This site poses an awkward chemical problem. The antibody must hold a loop whose middle is nearly bare, with side chains too small to offer much grip. Oily residues lie close by, and polar and charged ones sit around them. A good binder has to satisfy all of these at once.

The target is the molybdopterin synthase sulfur carrier subunit from Nitrospirota, a small protein that carries sulfur for building the molybdenum cofactor. All structures and binding changes described here are a computational model's predictions; nobody has observed them in an experiment.

Target: MAQVKLFGMLKTLVAGVNILDMPLADGAQVKDLVDALYVQYPTLGELLRQKKVVVSVNQEIAHWETTLAESDEIALLPPFAGGA
Starting antibody, heavy and light variable domains: VH: QVQLTESGPGLVAPSQSLSITCTVSGFSLTSSNVHWVRQPPGKGLEWLVVITKDGGTRYNSALKSRLSISKDNSKSQVFLKMNSLQTDDTAMYYCARGNAMDYWGQGTTLTVSS VL: DIELTQSPATLSVTPGDSVSLSCRASQSIEDQLHWYQQKSHESPRLLIKYATQLESGIPSRFSGSGSGTDFTLSINSVETEDFGMYFCQQNQRLPLTFGGGTKLEIK

This is the structural model for those sequences.
Amino acid sequence: MAQVKLFGMLKTLVAGVNILDMPLADGAQVKDLVDALYVQYPTLGELLRQKKVVVSVNQEIAHWETTLAESDEIALLPPFAGGA
Amino acid sequence: QVQLTESGPGLVAPSQSLSITCTVSGFSLTSSNVHWVRQPPGKGLEWLVVITKDGGTRYNSALKSRLSISKDNSKSQVFLKMNSLQTDDTAMYYCARGNAMDYWGQGTTLTVSS
Amino acid sequence: DIELTQSPATLSVTPGDSVSLSCRASQSIEDQLHWYQQKSHESPRLLIKYATQLESGIPSRFSGSGSGTDFTLSINSVETEDFGMYFCQQNQRLPLTFGGGTKLEIK
């Protein structure tokens, strides 16, 4: 099970909780997590597919091909508006 | 003004199915999550299921095989179905809005008895 | 699943007493704890959200404290209308869970 942390307005798309537990196969990549999230939470999944939501793995911005382990800290961050 | 109202059959026989409806007003089902919670007579509260504003569903695993939830956003209605009723499903059934469940319906009583 | 343990199960007091109700979580839930009052034959009523935030319309004699695993609901100078059941509920992760409740009753 991977633990996916949510912040800000994203929580309202997942019943307001801070953490989702997601079953992922060994060797799963960020894109596989996004696909699994799309099945369960279509609006969140769509925002991820459109790259309007940032995926962080162990406090670093992740790529679609980033491989996930169960011990990874996965976070979904809403887009930030602004300059600087 | 935010309001939730549950309606259901009241009395059903064992092995039958429950269908209860939560009708909401004062907010849109596309802007808030809705939960179902039950309370057996004289006992505590048990969370059953949530339907999220975008239609996602998550069930209490203890009841997962017997529950289904759906909604009609245009009618402001949330529907709960529970199959294979037994006498220990006798309870007050509530729907509640939001993450902190800031609004609750009045509840509808289900009695499962032969 | 996150288990919430409320204590005591029953609290018998005289109006005017001040009381504290405990809720302990089996793992950290940060501030994701809500308190509800349920009077006889009524729906639950939200009192405190996110451990410490008093819900609008709730008397100021109610307050919440704690974070992580240990939480307290305090009632300063209990009034006769306060008797009933009190439940805590966590919103850290699914499934959502409630404590078993504390019954506040007249001595």

Residues are numbered sequentially along each chain, not by an antibody numbering scheme. On the target, the site runs from Thr12 and Leu13 at a helix, through the loop Val14, Ala15, Gly16, Val17 and Asn18, into the strand Ile19, Leu20 and Asp21. Gln40 to Thr43 lie alongside.

Each round tests one or more replacements on the running best. A version predicted to bind better becomes the new running best; any other is set aside.

Round 1: heavy-chain position 99, arginine

Suppose someone swapped in heavy-chain N99R, in the CDR-H3 loop. Would that be an upgrade for binding?

Prediction: No, a downgrade, so the starting antibody remains the running best. Heavy-chain Asn99 rests against the target's Gly16. The model cannot place Arg99 reliably, so its contacts are uncertain. One likely reason is charge: arginine's positive group has no acidic partner beside this glycine.

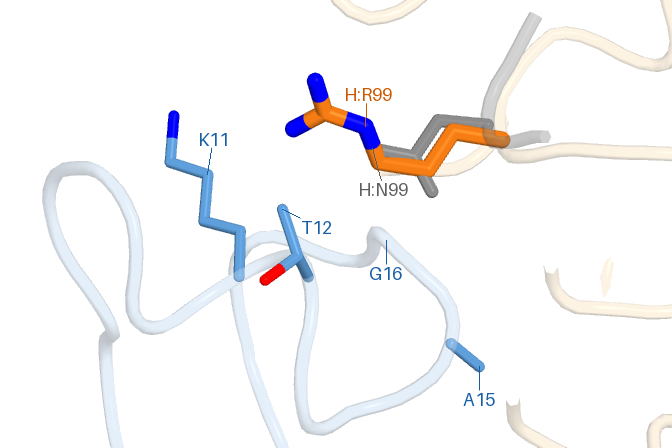
Heavy-chain N99R near target Lys11, Thr12, Ala15 and Gly16, with the old side chain in gray, the new one in orange and the target in blue. Only one of the repeated predictions is pictured each time, with dashes for its possible hydrogen bonds; some don't hold up in repeat predictions, and the text doesn't count them.

Round 2: heavy-chain position 99, aspartate

For a short report: what is the expected effect of heavy-chain N99D, at the same CDR-H3 position, on binding?

Prediction: Expected to enhance binding, and N99D joins the running best. Asn99 only touches the target's Gly16. Asp99 touches both Ala15 and Gly16, and its side chain hydrogen-bonds to the backbone of Gly16. That probably matters because glycine has no side chain to hold, leaving its backbone as the main polar handle.

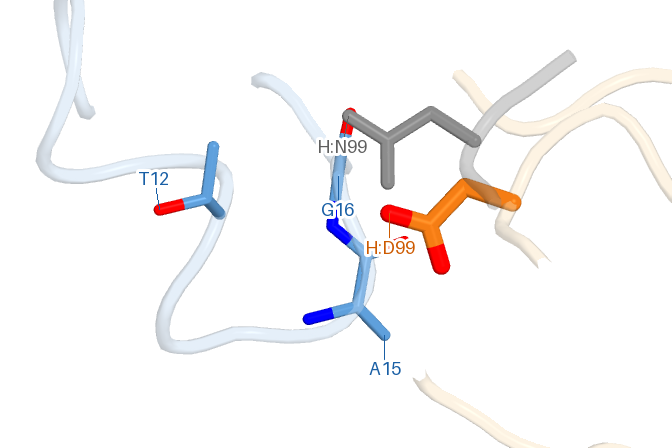
Heavy-chain N99D beside target Thr12, Ala15 and Gly16.

Round 3: heavy-chain position 54, serine

What does heavy-chain D54S, in CDR-H2, do to the binder's affinity for the target?

Prediction: Lowers it, so Asp54 stays. Heavy-chain Asp54 both touches the target's Thr43 and hydrogen-bonds to it. Ser54 keeps the touch but loses the hydrogen bond. Serine is shorter and uncharged, which may leave it less able to hold this polar threonine.

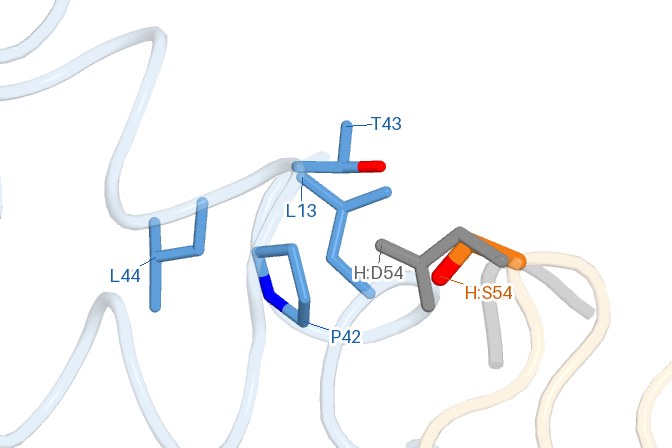
Heavy-chain D54S near target Leu13, Pro42, Thr43 and Leu44.

Round 4: heavy-chain positions 53 and 99, light-chain position 93

Three replacements arrive together: heavy-chain K53H in CDR-H2, heavy-chain D99N in CDR-H3 and light-chain R93G in CDR-L3. Does the set reduce the binder's affinity for the target?

Prediction: Yes, it reduces it, and by a large margin; none of the three is kept. In the running best, heavy-chain Lys53 hydrogen-bonds to the target's Thr12, Asp99 holds the Gly16 backbone, and light-chain Arg93 lies on Ile19 and forms a salt bridge with Asp21. None of the new side chains is placed reliably. Glycine has no charged side chain with which to answer Asp21, which may be part of the loss, but the set cannot be divided into separate effects.

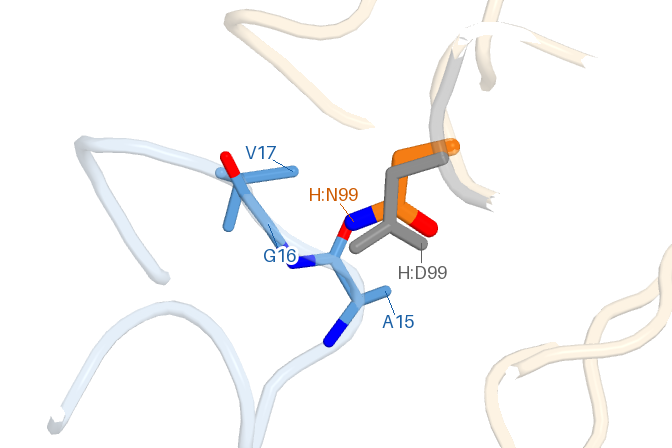
Heavy-chain D99N, laid onto the earlier design's pose, near target Ala15, Gly16 and Val17.

Round 5: heavy-chain position 58, phenylalanine

Is heavy-chain R58F, in CDR-H2, expected to increase the affinity of the binder for the target?

Prediction: Yes, an increase is expected, and Phe58 enters the running best. Heavy-chain Arg58 hydrogen-bonds to the target's Gln40 and lies against Gln40 and Tyr41. Phe58 gives up that hydrogen bond and rests on Val14 and Tyr41 instead, a plausible match of oily and aromatic surfaces. Elsewhere, light-chain Gln32 gains a hydrogen bond to the Gly16 backbone and light-chain Arg93 gains one to Gln3, while heavy-chain Lys53 loses its packing against Thr12.

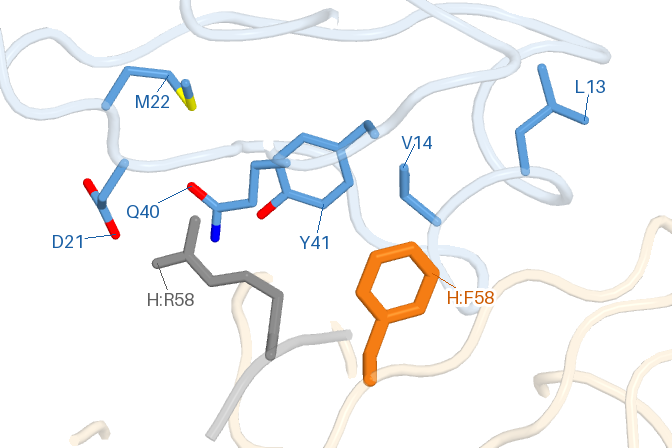
Heavy-chain R58F near target Leu13, Val14, Asp21, Met22, Gln40 and Tyr41.

Round 6: light-chain position 30, tyrosine

Suppose someone swapped in light-chain E30Y, in CDR-L1. Would that be an upgrade for binding?

Prediction: No, a downgrade, and a large one; Glu30 stays. Light-chain Glu30 hydrogen-bonds to the target's Asn18, whereas Tyr30 settles into no lasting contact. Light-chain Gln32 also loses its hydrogen bond to the Gly16 backbone. Tyrosine's bulky, uncharged ring is probably a poor substitute for a carboxylate here.

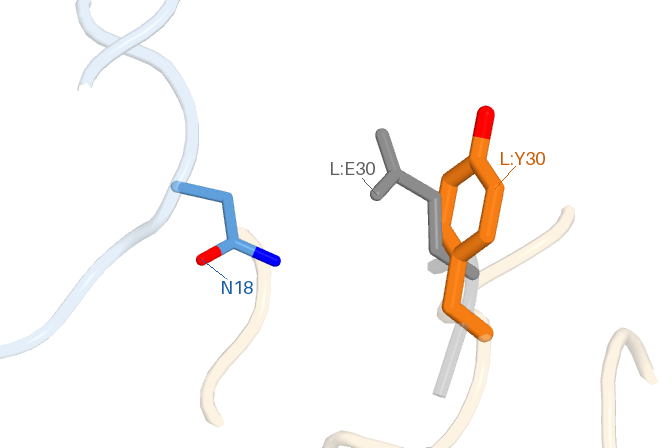
Light-chain E30Y beside target Asn18.

Round 7: light-chain position 32, arginine

A short answer, please: what is the expected effect of light-chain Q32R, also in CDR-L1, on binding?

Prediction: Expected to diminish binding, so Gln32 is retained. The listed contacts survive the change: both Gln32 and Arg32 hydrogen-bond to the target's Gly16 backbone and touch Asn18. What is new is a positive charge close to the target's Lys11, and repulsion between the two is the likely cost.

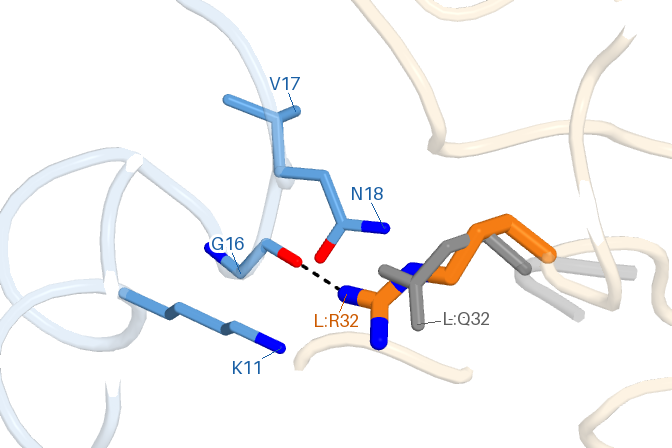
Light-chain Q32R near target Lys11, Gly16, Val17 and Asn18.

Round 8: heavy-chain position 99, tyrosine

What does heavy-chain D99Y, in CDR-H3, do to the binder's affinity for the target?

Prediction: Nothing meaningful; affinity holds steady, and Asp99 remains. Tyr99 loses the hydrogen bond to the target's Gly16 backbone but spreads over Thr12, Ala15 and Gly16. Around it, heavy-chain Thr52 gains contact with Ala15, and light-chain Asn91 takes up a hydrogen bond to the Gly16 backbone as light-chain Gln32 loses its own. The gains and losses appear to offset each other.

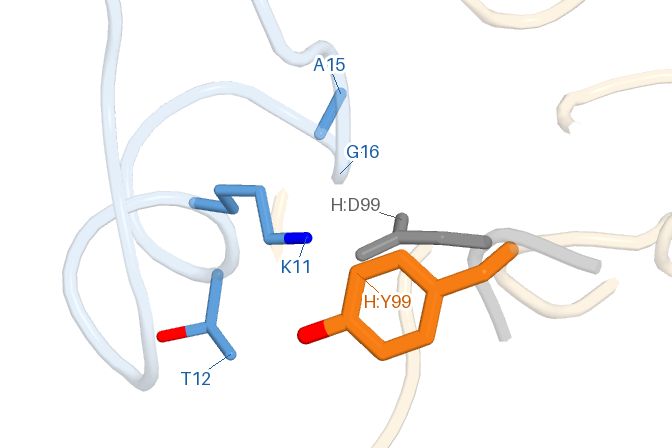
Heavy-chain D99Y near target Lys11, Thr12, Ala15 and Gly16.

Round 9: heavy-chain position 99, isoleucine

Does heavy-chain D99I reduce the binder's affinity for the target?

Prediction: No, it leaves it about as it is, and the running best is unchanged. Ile99 touches the target's Gly16 but loses both the hydrogen bond to its backbone and the contact with Ala15. Elsewhere, heavy-chain Thr52 reaches Ala15 and heavy-chain Phe58 reaches Leu13. Light-chain Asn91 again gains a hydrogen bond to the Gly16 backbone while Gln32 loses one. Added oily contact may be making up for the lost polar one.

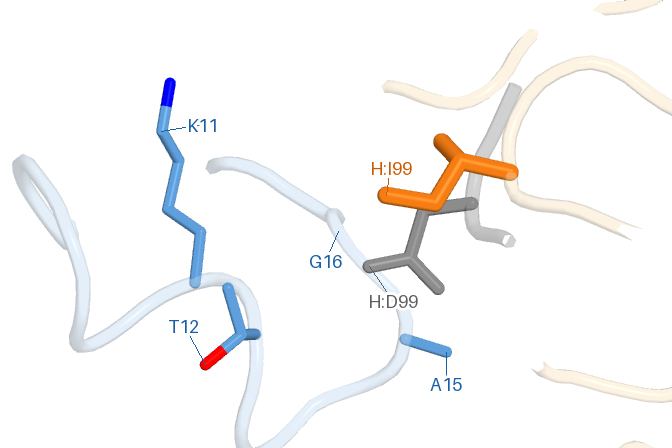
Heavy-chain D99I near target Lys11, Thr12, Ala15 and Gly16.

Round 10: light-chain positions 32, 92 and 93

Light-chain Q32N in CDR-L1 is combined with light-chain Q92E and R93E in CDR-L3. Is this set expected to increase the affinity of the binder for the target?

Prediction: No; a decrease is expected, a large one, and all three are dropped. In the running best, light-chain Gln32 holds the target's Gly16 backbone, Gln92 bonds to Asn18 and Ile19, and Arg93 pairs with Asp21. The model places none of the replacements with confidence. Glu93 would set a negative charge where a positive one had faced Asp21, a likely source of repulsion, though the share owed to each replacement is unknown.

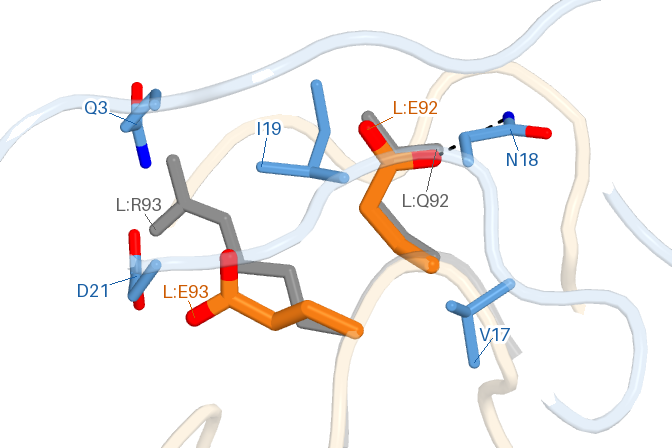
Light-chain Q92E and R93E near target Gln3, Val17, Asn18, Ile19 and Asp21.

Round 11: light-chain position 96, phenylalanine

Suppose someone swapped in light-chain L96F, in CDR-L3. Would that be an upgrade for binding?

Prediction: No, a downgrade, so Leu96 stays. Light-chain Leu96 has only a marginal contact with the target's Val17. Phe96 makes fuller contact, with both Ala15 and Val17, yet the predicted binding is worse. The contacts do not explain this result.

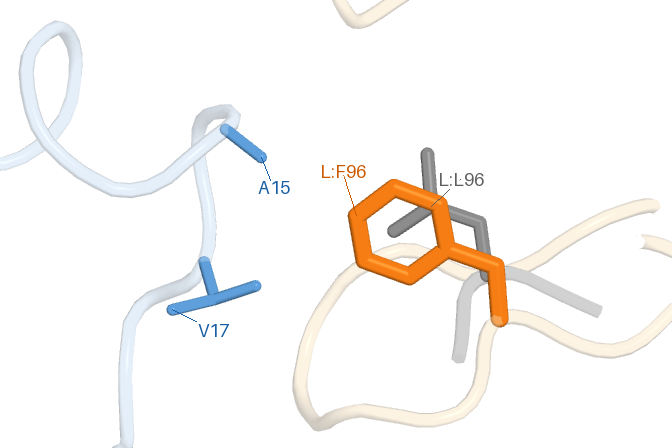
Light-chain L96F beside target Ala15 and Val17.

Round 12: light-chain position 94, phenylalanine

In brief, what is the expected effect of light-chain L94F, in CDR-L3, on binding?

Prediction: Expected to enhance binding, and Phe94 joins the running best. Light-chain Leu94 rests on the target's Val17. Phe94 covers Val14, Val17 and Leu20. The larger oily side chain probably suits this cluster of oily residues.

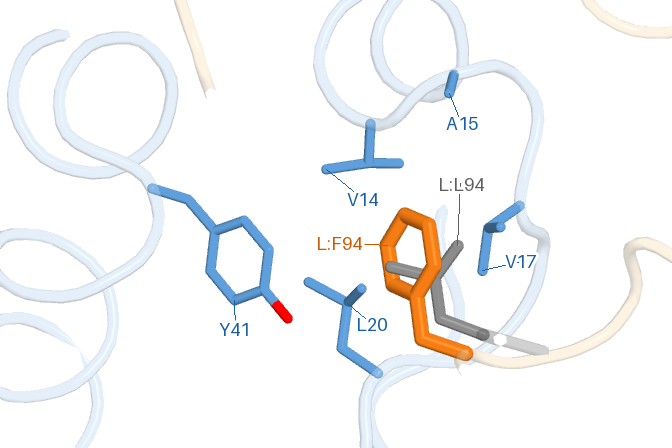
Light-chain L94F near target Val14, Ala15, Val17, Leu20 and Tyr41.

Round 13: heavy-chain position 52, leucine

What does heavy-chain T52L, in CDR-H2, do to the binder's affinity for the target?

Prediction: Nothing meaningful; affinity holds steady, and Thr52 remains. Thr52 has slight contact with the target's Leu13 and Ala15, while Leu52 sits firmly on Ala15. Heavy-chain Asp54 gains a hydrogen bond to the Thr43 backbone, and light-chain Asn91 gains them to the backbones of Ala15 and Gly16. Against that, heavy-chain Val50 loses its contact with Ala15. That single loss does not clearly explain why the gains bring no predicted benefit.

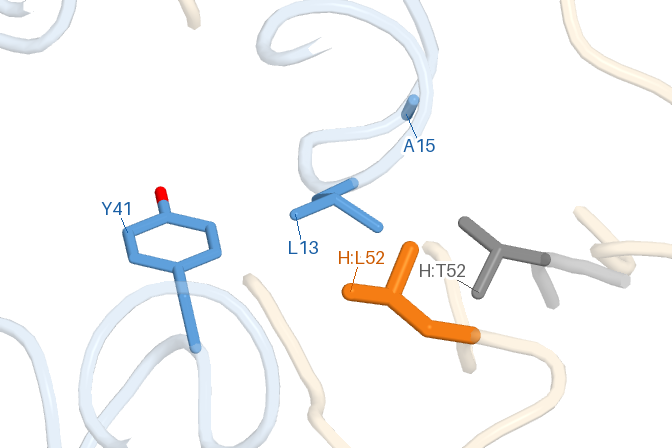
Heavy-chain T52L near target Leu13, Ala15 and Tyr41.

Round 14: heavy-chain positions 52 and 58, light-chain position 93

Heavy-chain T52L and F58R, both in CDR-H2, are joined by light-chain R93K in CDR-L3. Does this set reduce the binder's affinity for the target?

Prediction: No, it raises it, and all three enter the running best. Leu52 covers the target's Ala15 and Tyr41. Arg58, the starting antibody's residue, only grazes Asp21, Gln40 and Tyr41, where Phe58 had rested on Val14 and Tyr41. Light-chain Lys93 keeps the contact with Ile19 and the salt bridge with Asp21 but drops Arg93's hydrogen bond to Gln3. Heavy-chain Asp54 and light-chain Asn91 gain contacts, and heavy-chain Val50 loses one. T52L alone made no real difference on this same background, so the gain seems to need one or both of its partners; which one is not known.

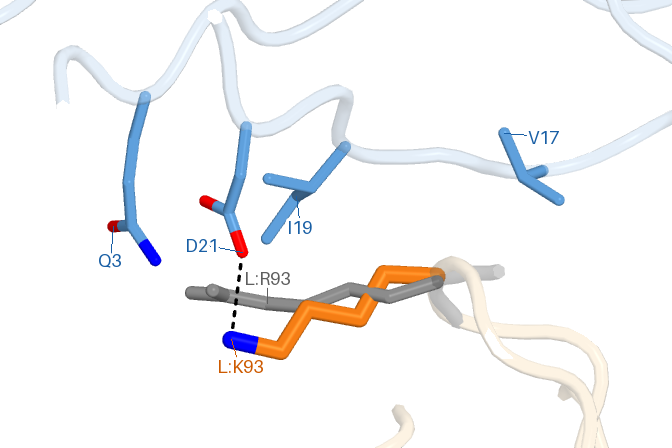
Light-chain R93K near target Gln3, Val17, Ile19 and Asp21.

Round 15: heavy-chain position 99, tyrosine again

Is heavy-chain D99Y, now tested on the updated running best, expected to increase the affinity of the binder for the target?

Prediction: No; a decrease is expected, so Asp99 stays. As before, Tyr99 touches the target's Thr12, Ala15 and Gly16 but gives up Asp99's hydrogen bond to the Gly16 backbone. This time no new contacts appear elsewhere to compensate, which may be why the same replacement now fares worse.

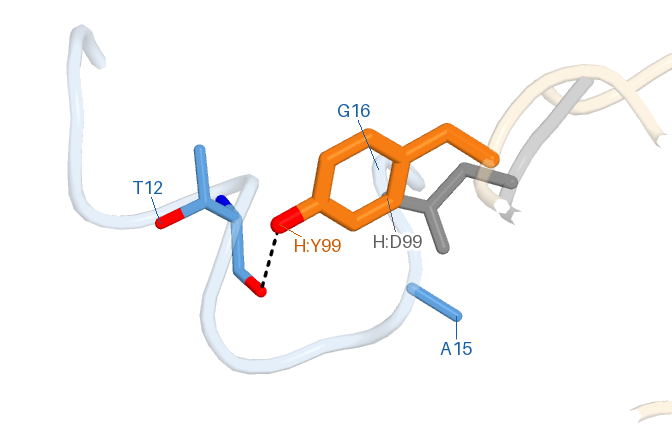
Heavy-chain D99Y beside target Thr12, Ala15 and Gly16.

Round 16: light-chain position 92, glutamate

Suppose someone swapped in light-chain Q92E, in CDR-L3, on its own. Would that be an upgrade for binding?

Prediction: No, more of a wash, and Gln92 remains. Both residues make backbone-to-backbone hydrogen bonds with the target's Asn18 and Ile19, hydrogen-bond to Asn18 as well, and touch both residues. The backbone bonds do not depend directly on side-chain identity, which probably helps this position tolerate the change.

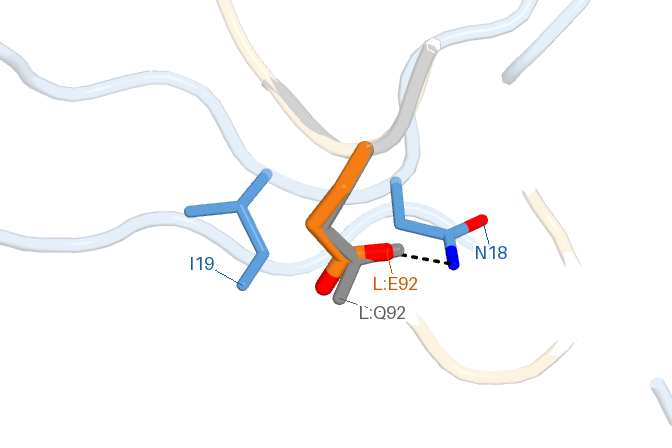
Light-chain Q92E beside target Asn18 and Ile19.

Round 17: light-chain position 30, aspartate

Another short answer, please: what is the expected effect of light-chain E30D, in CDR-L1, on binding?

Prediction: Expected to have no real effect, so Glu30 is kept. Light-chain Glu30 forms a salt bridge with the target's Lys5 and a hydrogen bond to Asn18. Asp30, shorter but equally negative, loses the salt bridge and keeps the hydrogen bond. The retained bond may be the more important of the two.

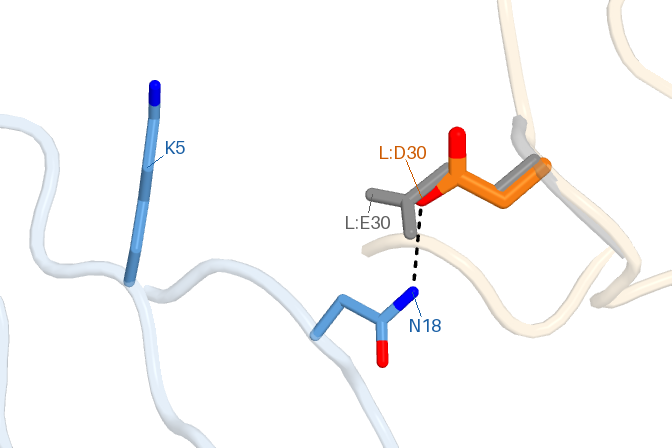
Light-chain E30D near target Lys5 and Asn18.

Round 18: heavy-chain position 33, isoleucine

What does heavy-chain N33I, in CDR-H1, do to the binder's affinity for the target?

Prediction: Nothing meaningful; affinity holds steady, and Asn33 stays. Asn33 makes only glancing contact with the target's Ala15, while the oilier Ile33 rests on it properly. In exchange, heavy-chain Asp99 loses its hydrogen bond to the Gly16 backbone. One gain and one loss may simply cancel.

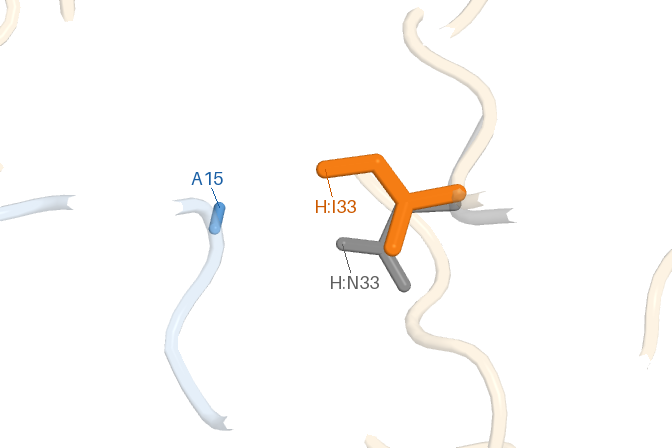
Heavy-chain N33I beside target Ala15.

Where the running best ends up

The overall best is the version set in round 14. It differs from the starting antibody by heavy-chain T52L and N99D and light-chain R93K and L94F; heavy-chain position 58 is back to arginine. It is predicted to bind far better than the start, and the model is confident of its interface.

Final antibody, heavy and light variable domains: VH: QVQLTESGPGLVAPSQSLSITCTVSGFSLTSSNVHWVRQPPGKGLEWLVVILKDGGTRYNSALKSRLSISKDNSKSQVFLKMNSLQTDDTAMYYCARGDAMDYWGQGTTLTVSS VL: DIELTQSPATLSVTPGDSVSLSCRASQSIEDQLHWYQQKSHESPRLLIKYATQLESGIPSRFSGSGSGTDFTLSINSVETEDFGMYFCQQNQKFPLTFGGGTKLEIK

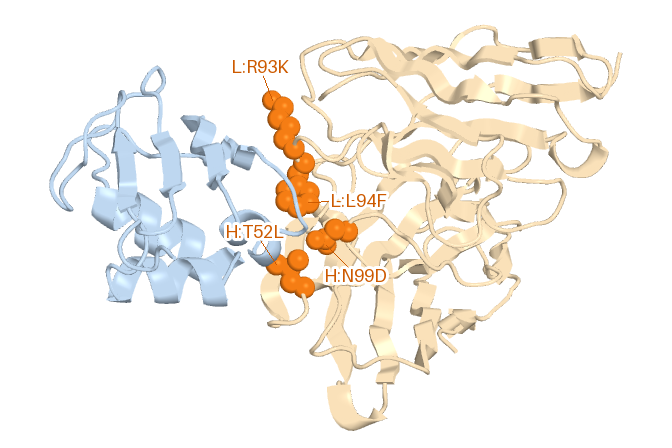
The whole final complex, with the target in pale blue, the antibody in pale orange and the side chains that differ from the start as orange spheres.

What this target wants from a binder

The predictions favor a binder that treats the bare loop as backbone to be hydrogen-bonded and the oily patch beside it as surface to be covered. At heavy-chain position 99, a short acidic side chain that reaches the Gly16 backbone does best. Arginine is worth avoiding there, and tyrosine is at most neutral. Light-chain Gln32 and Asn91 also hold the loop's backbone; arginine at 32 is disfavored, probably because of Lys11.

At light-chain position 94, a large aromatic side chain suits Val17, Leu20 and their neighbors. That does not carry over to position 96, where phenylalanine is predicted to hurt.

Charge should complement the target. Light-chain position 93 appears to want a positive side chain facing Asp21: arginine and lysine both serve, while glycine and glutamate appear only in sets that fare far worse. Light-chain position 30 favors an acid, glutamate or aspartate, near Asn18, and tyrosine there is strongly disfavored. Heavy-chain position 54 favors aspartate over serine for holding Thr43.

Some positions are forgiving or unsettled. Light-chain position 92 accepts glutamine or glutamate, and heavy-chain position 33 accepts asparagine or isoleucine. Leucine at heavy-chain position 52 is neutral alone and present in a winning set. Heavy-chain position 58 depends on its surroundings: phenylalanine helps early on, yet arginine returns as part of a better set, so neither is a firm rule.